The site on this target, a putative restriction endonuclease domain-containing protein from Haliscomenobacter, poses a mixed chemical problem. Basic side chains stand beside greasy and aromatic ones, and a helix close by offers polar and acidic groups. A binder has to pair charge with charge, cover the hydrophobic surface and satisfy the polar edge, all at once. The binder here is a 64-residue minibinder that meets the site with two helices.

Every structure and every binding effect described here is the output of computation, not of an experiment.

Target sequence (possibly one domain of the full protein): MTITASKTFTIEEYLELEERSLTKHEYHNGKILEMAGGTTVHNQLGGKIITQLNIAVDSAEKTFLVYTSDMKIWIDNFKRFVYPDAVTIAIKPEYYDNRRDIITNPLLIVEVSSAGTETYDRNGKFDLYRTLPSLQEYLIVSQEMHHVSRYFREAPDLWRTSDYFKLDEMIPLQSMGVEIPMLGIYRGVELD

Starting binder sequence: MSENDQEFRQLELKLQHLDVQRDDIEYFLGKAKEQGKEERAEELEEELERVEAMMEEVREKMEQ

Modelled complex:
Amino acid sequence: MTITASKTFTIEEYLELEERSLTKHEYHNGKILEMAGGTTVHNQLGGKIITQLNIAVDSAEKTFLVYTSDMKIWIDNFKRFVYPDAVTIAIKPEYYDNRRDIITNPLLIVEVSSAGTETYDRNGKFDLYRTLPSLQEYLIVSQEMHHVSRYFREAPDLWRTSDYFKLDEMIPLQSMGVEIPMLGIYRGVELD
Amino acid sequence: MSENDQEFRQLELKLQHLDVQRDDIEYFLGKAKEQGKEERAEELEEELERVEAMMEEVREKMEQ
Repeated sequence: MTITASKTFTIEEYLELEERSLTKHEYHNGKILEMAGGTTVHNQLGGKIITQLNIAVDSAEKTFLVYTSDMKIWIDNFKRFVYPDAVTIAIKPEYYDNRRDIITNPLLIVEVSSAGTETYDRNGKFDLYRTLPSLQEYLIVSQEMHHVSRYFREAPDLWRTSDYFKLDEMIPLQSMGVEIPMLGIYRGVELD
Repeated sequence: MSENDQEFRQLELKLQHLDVQRDDIEYFLGKAKEQGKEERAEELEEELERVEAMMEEVREKMEQ
């Protein structure tokens, strides 16, 4: 059975397909989009991010929750189901329709950016994510060079951008009151 | 599955991803123009041109 871009689907149809599927799909206001597999570098960076987030949270004895790219996020304003590369939650997940596999309240989102999608990640995708009231921070982790961009919500409509390039730098994650090392993200990763 | 069939399906997938990106860019471009945010609108217009050019390249490869 082939899913085409010209057909629109209800949320129920998407959720039924996704429950049976061996691969992940996003939902974009009636369109179902199969997710492409990541490269080895993308996969490595995703794992490094999850590791560093958990180390930082656990070492500071904080109670934030860290979720991987298998956690589905609902964005109500644009009727989207998406899978960011990493997500954190402040205290307690809130669920779409009481489904424990779909959360609605990310505190921090991380995207590992590919060559040709970075401008979209900084603009259109960020514009989508910042409509989530819970979102306080957004990270873009480059696959092209040692570079992490950090967006922090200082006020409801005010975001501050910081960029990190040096491997001996620490990235502050102000939403959680912790920091993660650039070296922890990039050690052992051969960049594209 | 032949290499040509696999390549065509990968191009189809890439085009679907670009289509979603274009829709998002167009939406936020319209919002930026409505709000008088000229610098933001210029950034989104440049992004839109890049995405549309990539979509055209993918379509040309699919016609091969």

In the starting model, helix 1 of the binder does most of the work. Its Asp19 and Asp23 form salt bridges with target Lys31, and its Asp24 pairs with target Arg80 and hydrogen-bonds to target Tyr120. Binder Leu13, His17 and Val20 cover the area around target Leu33 and Glu34, while binder Tyr27 and Phe28 lie against target Phe78. Helix 2 reaches the target's helix through Arg40, Glu47 and Arg50, near target Thr119, Asn123 and Asp127.

### Variant 1: p.Glu43Arg

Once the p.Glu43Arg variant is considered, binding to the target is expected to stay level with the working design, which is kept. Glu43, on helix 2, only grazes target Asn123. Arg43 lies against that residue and hydrogen-bonds to it. The new contact brings no predicted gain, perhaps because one polar contact at the edge adds little.

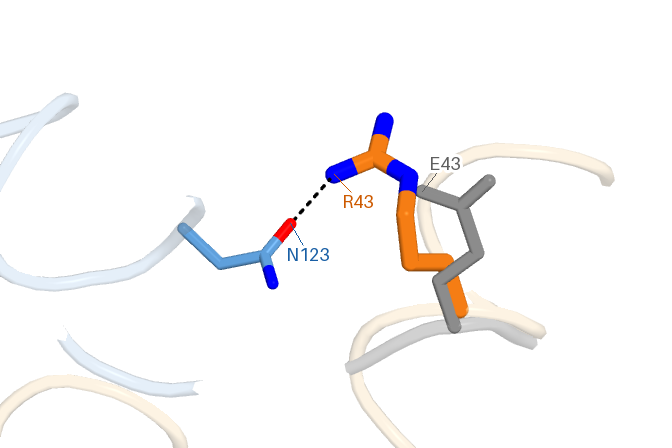
Close-up of p.Glu43Arg beside target Asn123, with the old side chain in gray, the new one in orange and the target residue in blue. Each close-up shows one of several predicted models, with close polar atoms joined by dashes; the description keeps to bonds found in a majority of the models.

### Variant 2: p.Arg40His, p.Glu43Arg and p.Arg50Ser

If these three helix 2 mutations go ahead, the working design is expected to be outperformed as a binder of the target, so all three are carried forward. Arg40 holds target Asn123 and forms a salt bridge with target Asp127; His40 keeps only a hydrogen bond to Asp127. Arg43 now just skims Asn123, and Ser50 gives up the contact Arg50 has with target Thr119. Binder Glu47, unchanged, gains a hydrogen bond to the backbone of target Gly124. The listed contacts mostly shrink, so they don't explain the gain, and it can't be assigned to any one mutation.

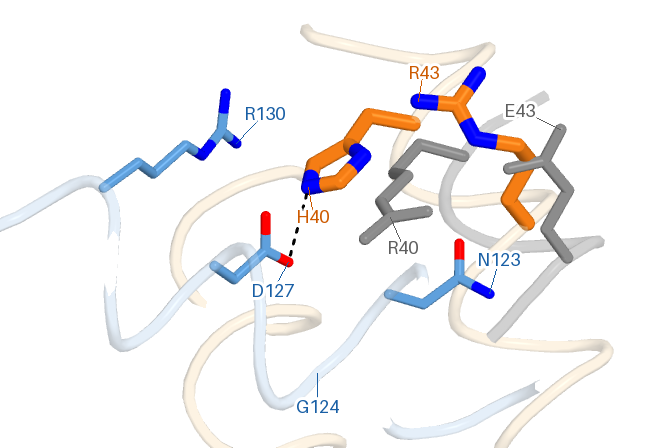
Close-up of p.Arg40His and p.Glu43Arg near target Asn123, Gly124, Asp127 and Arg130.

### Variant 3: p.Leu13Val, p.His40Phe and p.Glu47Arg

For p.Leu13Val, p.His40Phe and p.Glu47Arg together, the model expects binding to fall, and by a large margin. The working design stays. Before the change, Leu13 on helix 1 covers target Glu34 and Ala36, His40 hydrogen-bonds to target Asp127, and Glu47 touches target Thr119 and the Gly124 backbone. Afterwards the modelled placement is too uncertain for contacts to be read. Three changes at once leave the cause open.

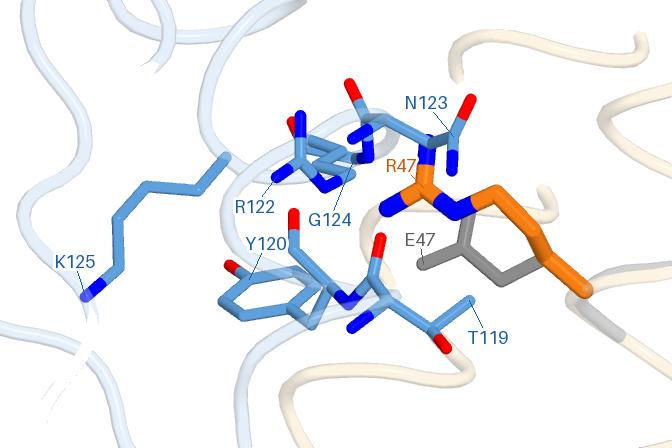
Close-up of p.Glu47Arg, laid onto the earlier design's pose, near target Thr119, Tyr120, Asn123 and Gly124.

### Variant 4: p.Asp19Glu

Computed for p.Asp19Glu: unaltered binding to the target. The working design is retained. Asp19, on helix 1, forms a salt bridge with target Lys31, whereas the longer Glu19 makes no lasting contact. Binder Asp23 also pairs with Lys31, which may be why losing one of two acidic partners costs so little in the prediction.

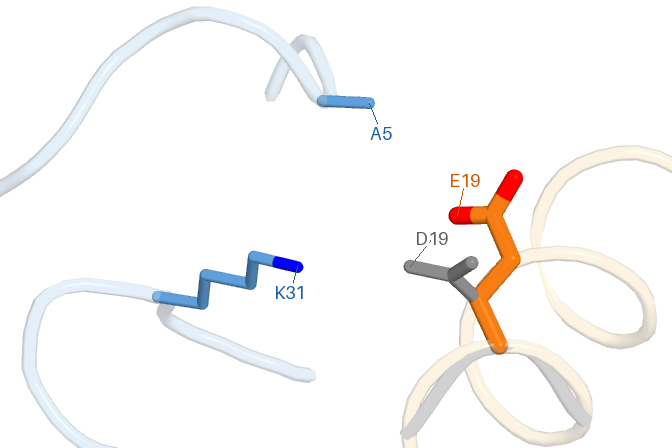
Close-up of p.Asp19Glu near target Ala5 and Lys31.

### Variant 5: p.Glu47Arg

Variant p.Glu47Arg, now tested alone, behaves in the prediction as a severely compromised binder, and it is not adopted. Glu47, on helix 2, rests on target Thr119 and hydrogen-bonds to the Gly124 backbone. Arg47 leans on target Asn123 instead, and the whole binder shifts. Binder Phe28 loses its contact with target Leu128, and His40 its hydrogen bond to target Asp127. A longer side chain of opposite charge probably doesn't fit here without disturbing its neighbors.

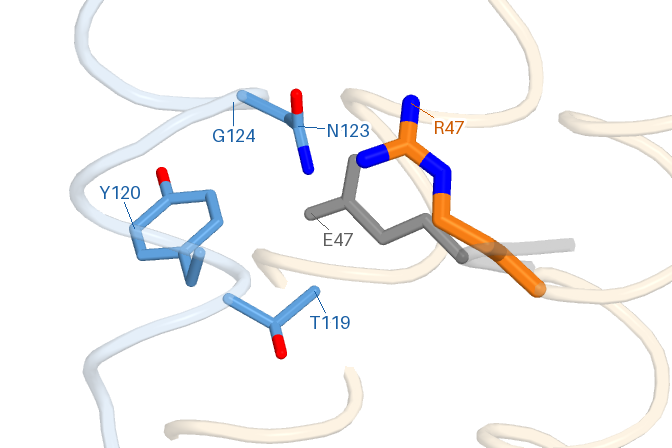
Close-up of p.Glu47Arg near target Thr119, Tyr120, Asn123 and Gly124.

### Variant 6: p.Tyr27Leu

Introduced into the binder, p.Tyr27Leu gives a predicted affinity that is conserved, and the working design stands. Tyr27, on helix 1, lies against target Phe78, and Leu27 does the same. The binder's own Lys31 also comes to rest on Phe78. A greasy side chain of moderate size seems to be enough to cover this aromatic ring.

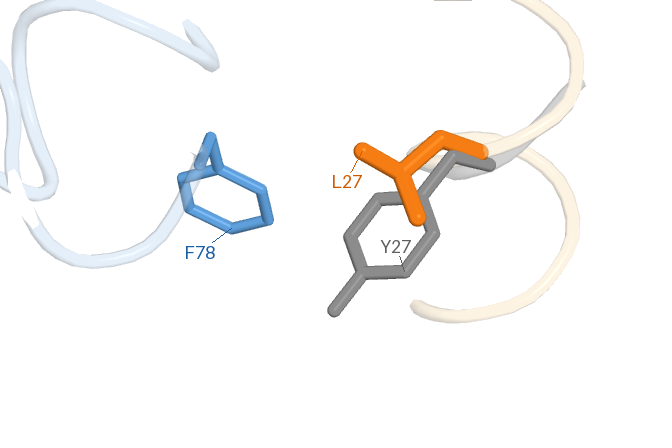
Close-up of p.Tyr27Leu against target Phe78.

### Variant 7: p.Ile25Thr

Once the p.Ile25Thr variant is considered, binding to the target is expected to increase relative to the working design, and the mutation is carried forward. Ile25, on helix 1, has no lasting contact in the current model, and Thr25 merely brushes target Tyr120. The clearer changes are on helix 2: His40 now touches target Asp127, Arg43 hydrogen-bonds to target Asn123, and Leu44 settles on Asn123. The gain may come through these neighbors, since Thr25 itself contributes little direct contact.

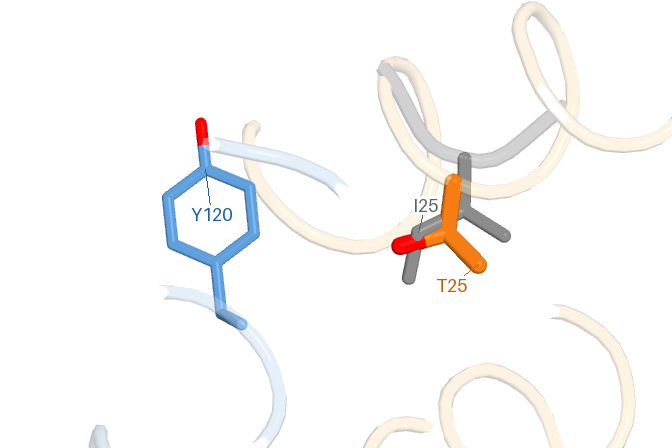
Close-up of p.Ile25Thr near target Tyr120.

### Variant 8: p.Val20Asp, p.Gln21Phe and p.Glu47Leu

If p.Val20Asp, p.Gln21Phe and p.Glu47Leu go ahead, the working design is predicted to be by far the better binder of the target, and it remains in place. On helix 1, Val20 sits against target His28 and Leu33, and Gln21 against target Tyr120. On helix 2, Glu47 contacts target Thr119, Tyr120 and the Gly124 backbone. The model no longer places the binder reliably. Putting a charged aspartate where valine meets leucine is a plausible problem, but the trial doesn't separate the three.

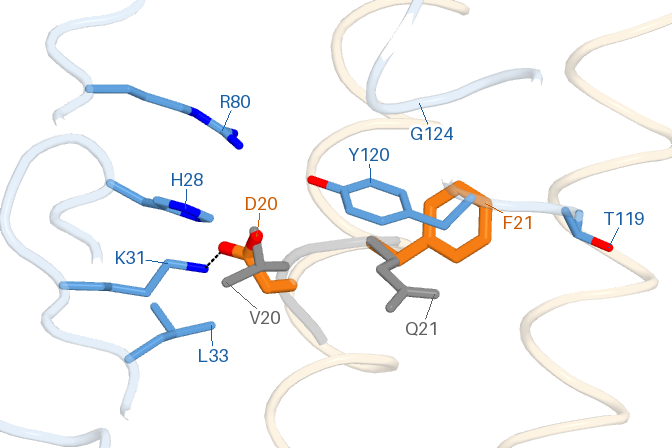
Close-up of p.Val20Asp and p.Gln21Phe near target His28, Leu33 and Tyr120.

### Variant 9: p.Asp23Gly, p.Asp24Lys and p.Glu47Ile

For p.Asp23Gly, p.Asp24Lys and p.Glu47Ile, the model expects binding to fall steeply, and nothing is carried forward. Asp23 pairs with target Lys31, while Asp24 forms a salt bridge with target Arg80 and meets target Tyr120. The replacements remove both acids from helix 1 and set a lysine near an arginine, so lost attraction and added repulsion may contribute. With no dependable pose and a third change at position 47, the share of each stays unknown.

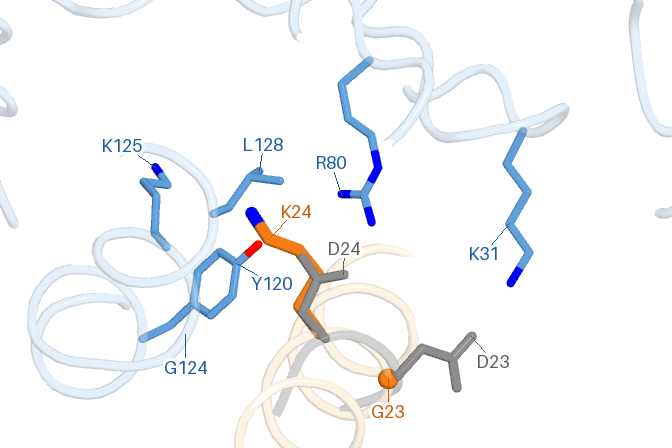
Close-up of p.Asp23Gly and p.Asp24Lys, laid onto the earlier design's pose, near target Lys31, Arg80 and Tyr120.

### Variant 10: p.Arg43His

Computed for p.Arg43His: unaltered binding to the target. Arg43 stays in the working design. Its hydrogen bond to target Asn123 gives way to a glancing touch from His43, and binder His40 loses a hydrogen bond to target Arg130. As with the first variant, polar contact between position 43 and Asn123 appears to carry little weight.

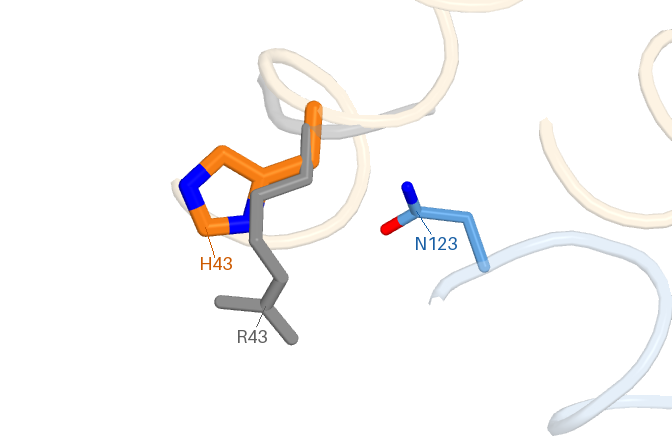
Close-up of p.Arg43His near target Asn123.

### Variant 11: p.Arg9Glu, p.Asp24Glu and p.Arg43Tyr

Variant p.Arg9Glu, p.Asp24Glu and p.Arg43Tyr behaves in the prediction as a badly compromised binder, and the working design is kept. Arg9, on helix 1, has no lasting target contact beforehand. Asp24 holds target Arg80 and Tyr120, and Arg43 hydrogen-bonds to target Asn123. The new complex can't be modelled with confidence. Glu24 keeps the negative charge but is longer, which may matter in a crowded spot, though the other two changes could equally be involved.

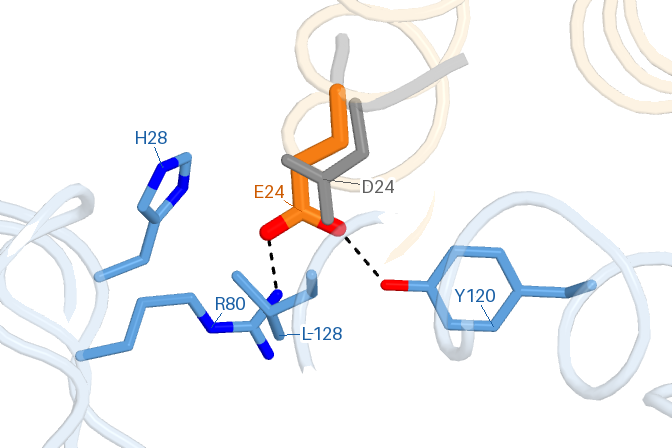
Close-up of p.Asp24Glu near target Arg80 and Tyr120.

### Variant 12: p.Tyr27Trp

Introduced into the binder, p.Tyr27Trp gives an affinity that is predicted to be heavily compromised, so Tyr27 remains. Both the old and the new side chain lie against target Phe78, and the contacts alone don't explain the drop. Size is one possible reason: leucine is tolerated here, while tryptophan is the bulkiest of the three.

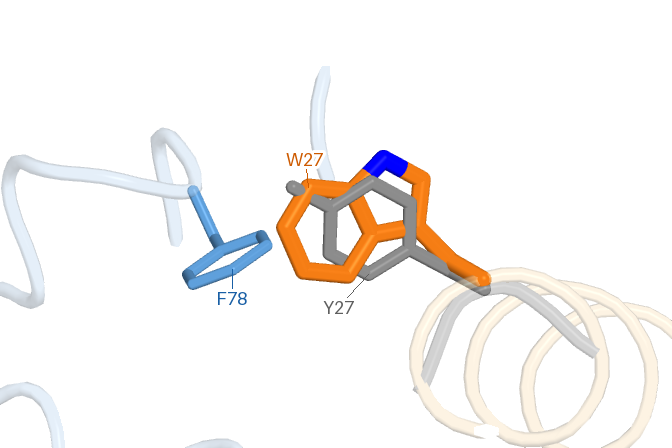
Close-up of p.Tyr27Trp against target Phe78.

### Variant 13: p.Gln16Gly

Once the p.Gln16Gly variant is considered, binding to the target is expected to stay level with the working design, which is left unchanged. Position 16, on helix 1, merely skims target Leu33 with either residue, so there is little contact to lose. Glycine generally loosens helices, but no such cost shows in this prediction.

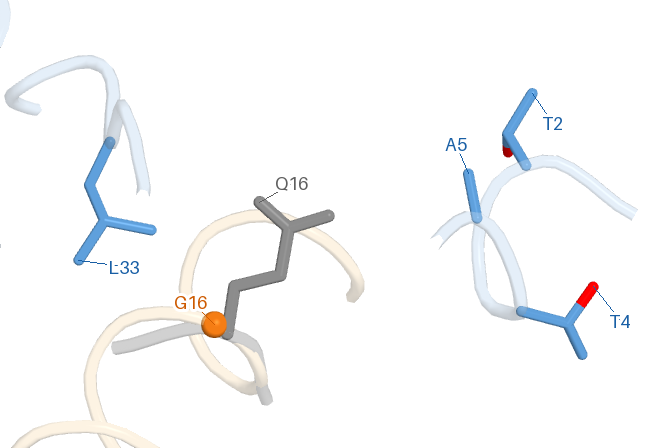
Close-up of p.Gln16Gly near target Leu33.

### Variant 14: p.Phe28Lys

If p.Phe28Lys goes ahead, the working design is predicted to be much the better binder of the target, and Phe28 is kept. On helix 1, Phe28 covers target Phe78, Leu128 and part of Asp127. With Lys28 the model finds no trustworthy arrangement. Lysine could in principle attract Asp127, but it probably can't replace an aromatic ring against two hydrophobic residues.

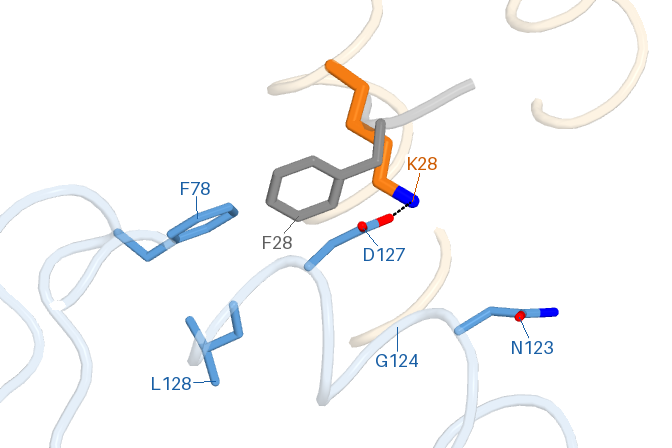
Close-up of p.Phe28Lys near target Phe78, Asp127 and Leu128.

### Variant 15: p.Glu47Ser

For p.Glu47Ser, the model expects binding to rise, and Ser47 joins the working design. Glu47, on helix 2, touches target Thr119 and Tyr120 and hydrogen-bonds to the Gly124 backbone. Ser47 hydrogen-bonds to Thr119, including its backbone, and sits against target Asn123. Elsewhere, binder Lys37 no longer crowds target Arg130, a like charge, although His40 and Arg43 each lose a contact. A small, uncharged polar side chain seems to suit this spot.

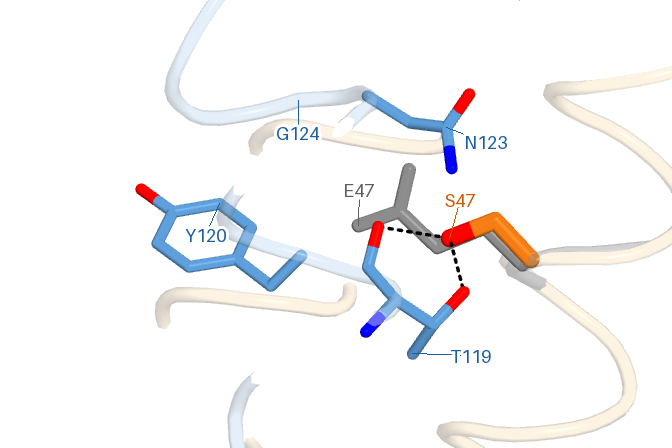
Close-up of p.Glu47Ser near target Thr119, Tyr120, Asn123 and Gly124.

### Variant 16: p.Phe8Met, p.Lys14Arg and p.Asp23Glu

Computed for p.Phe8Met, p.Lys14Arg and p.Asp23Glu: unaltered binding to the target, so none is adopted. All three lie on helix 1. Met8 loses the contact Phe8 has with target Met1. Arg14 gains a hydrogen bond to the backbone of target Gly116, which Lys14 doesn't reach. Glu23 preserves the salt bridge with target Lys31. Loss and gain may offset each other, but only the sum is tested.

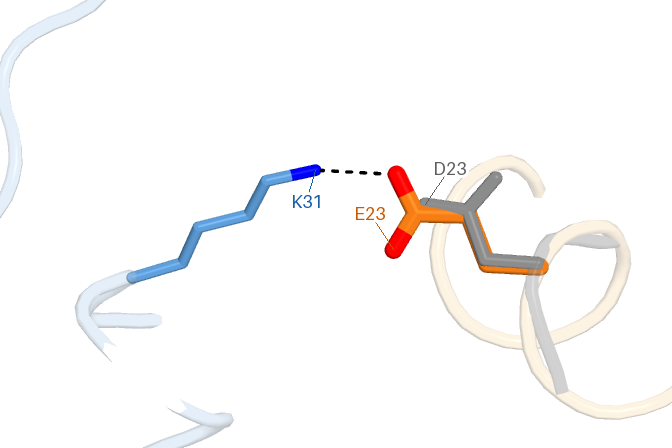
Close-up of p.Asp23Glu near target Lys31.

### Variant 17: p.Ser47Asn

Variant p.Ser47Asn behaves in the prediction as a compromised binder, and Ser47 stays. Asn47 touches target Thr119 and Asn123 and hydrogen-bonds to the Gly124 backbone, but it lacks serine's hydrogen bonds to Thr119. Binder Lys37 again comes close to target Arg130, while His40 regains its contact with target Asp127. Asparagine is polar too, so its larger size may be what counts against it.

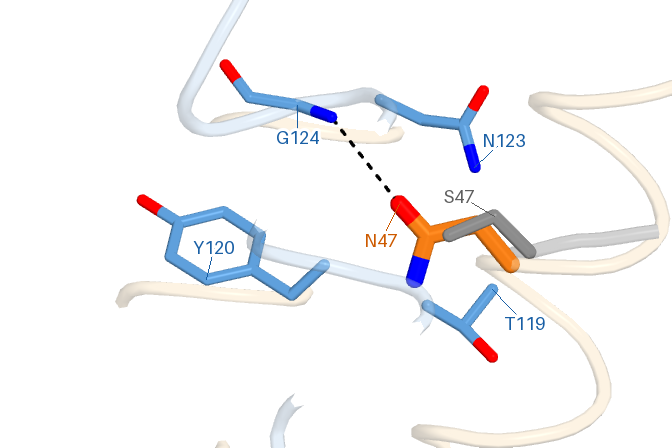
Close-up of p.Ser47Asn near target Thr119, Tyr120, Asn123 and Gly124.

### Variant 18: p.Gln21Glu, p.Glu46Ala and p.Ser50Val

Introduced into the binder, p.Gln21Glu, p.Glu46Ala and p.Ser50Val give a predicted affinity that is conserved, and the working design is not replaced. Glu21, on helix 1, rests on target Tyr120 as Gln21 does. On helix 2, position 46 has no lasting contact before or after, while Val50 settles on target Thr119, which Ser50 only grazes. That added contact brings no visible benefit in this combination.

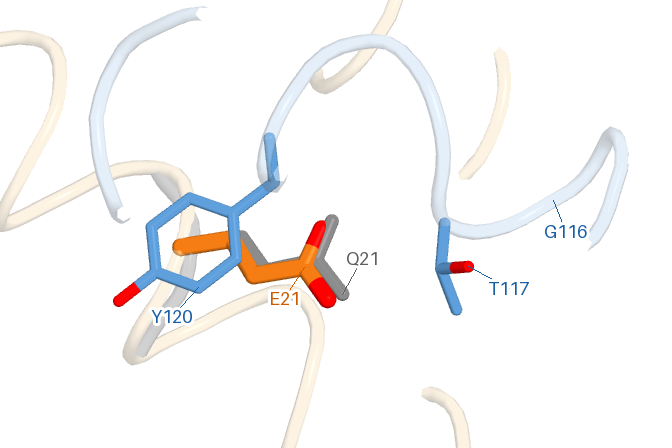
Close-up of p.Gln21Glu near target Gly116, Thr117 and Tyr120.

### The final design

The best design overall is the one reached with p.Glu47Ser. It carries p.Ile25Thr, p.Arg40His, p.Glu43Arg, p.Glu47Ser and p.Arg50Ser, and it is predicted to bind far better than the starting design, through a confidently modelled interface.

Final binder sequence: MSENDQEFRQLELKLQHLDVQRDDTEYFLGKAKEQGKEEHAERLEESLESVEAMMEEVREKMEQ

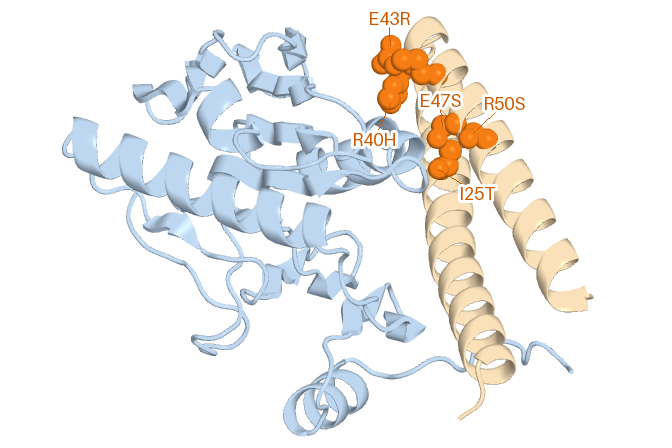
The whole final complex, with the target in pale blue, the binder in pale orange and the side chains that differ from the start as orange spheres.

### What this target wants from a binder

The predictions favor a hydrophobic center on helix 1. Position 28 wants an aromatic ring against target Phe78 and Leu128, and lysine there is strongly disfavored. Position 27 accepts tyrosine or leucine against Phe78, but not the bulk of tryptophan.

Around that center, acidic side chains answer the target's basic ones. Positions 19 and 23 face target Lys31. Glutamate is tolerated at 19 on its own, and at 23 alongside other changes. Asp24, facing target Arg80 and Tyr120, is best kept, though its replacements fail only in company, so its own weight is unproven. The same caution applies to Leu13 and Val20, which cover hydrophobic surface.

On helix 2, position 47 is the most sensitive one tested. Serine is favored over glutamate, asparagine is worse than serine, and arginine is strongly disfavored. Leucine and isoleucine appear only in combinations that fail. Threonine is favored at position 25, despite its slight contact. His40 and Ser50 arrive together with Arg43, so their separate merits are unknown, while position 43 tolerates arginine or histidine.

The broader lesson is that an added contact doesn't guarantee a better prediction. At this site, fit and charge appear to matter more than reach.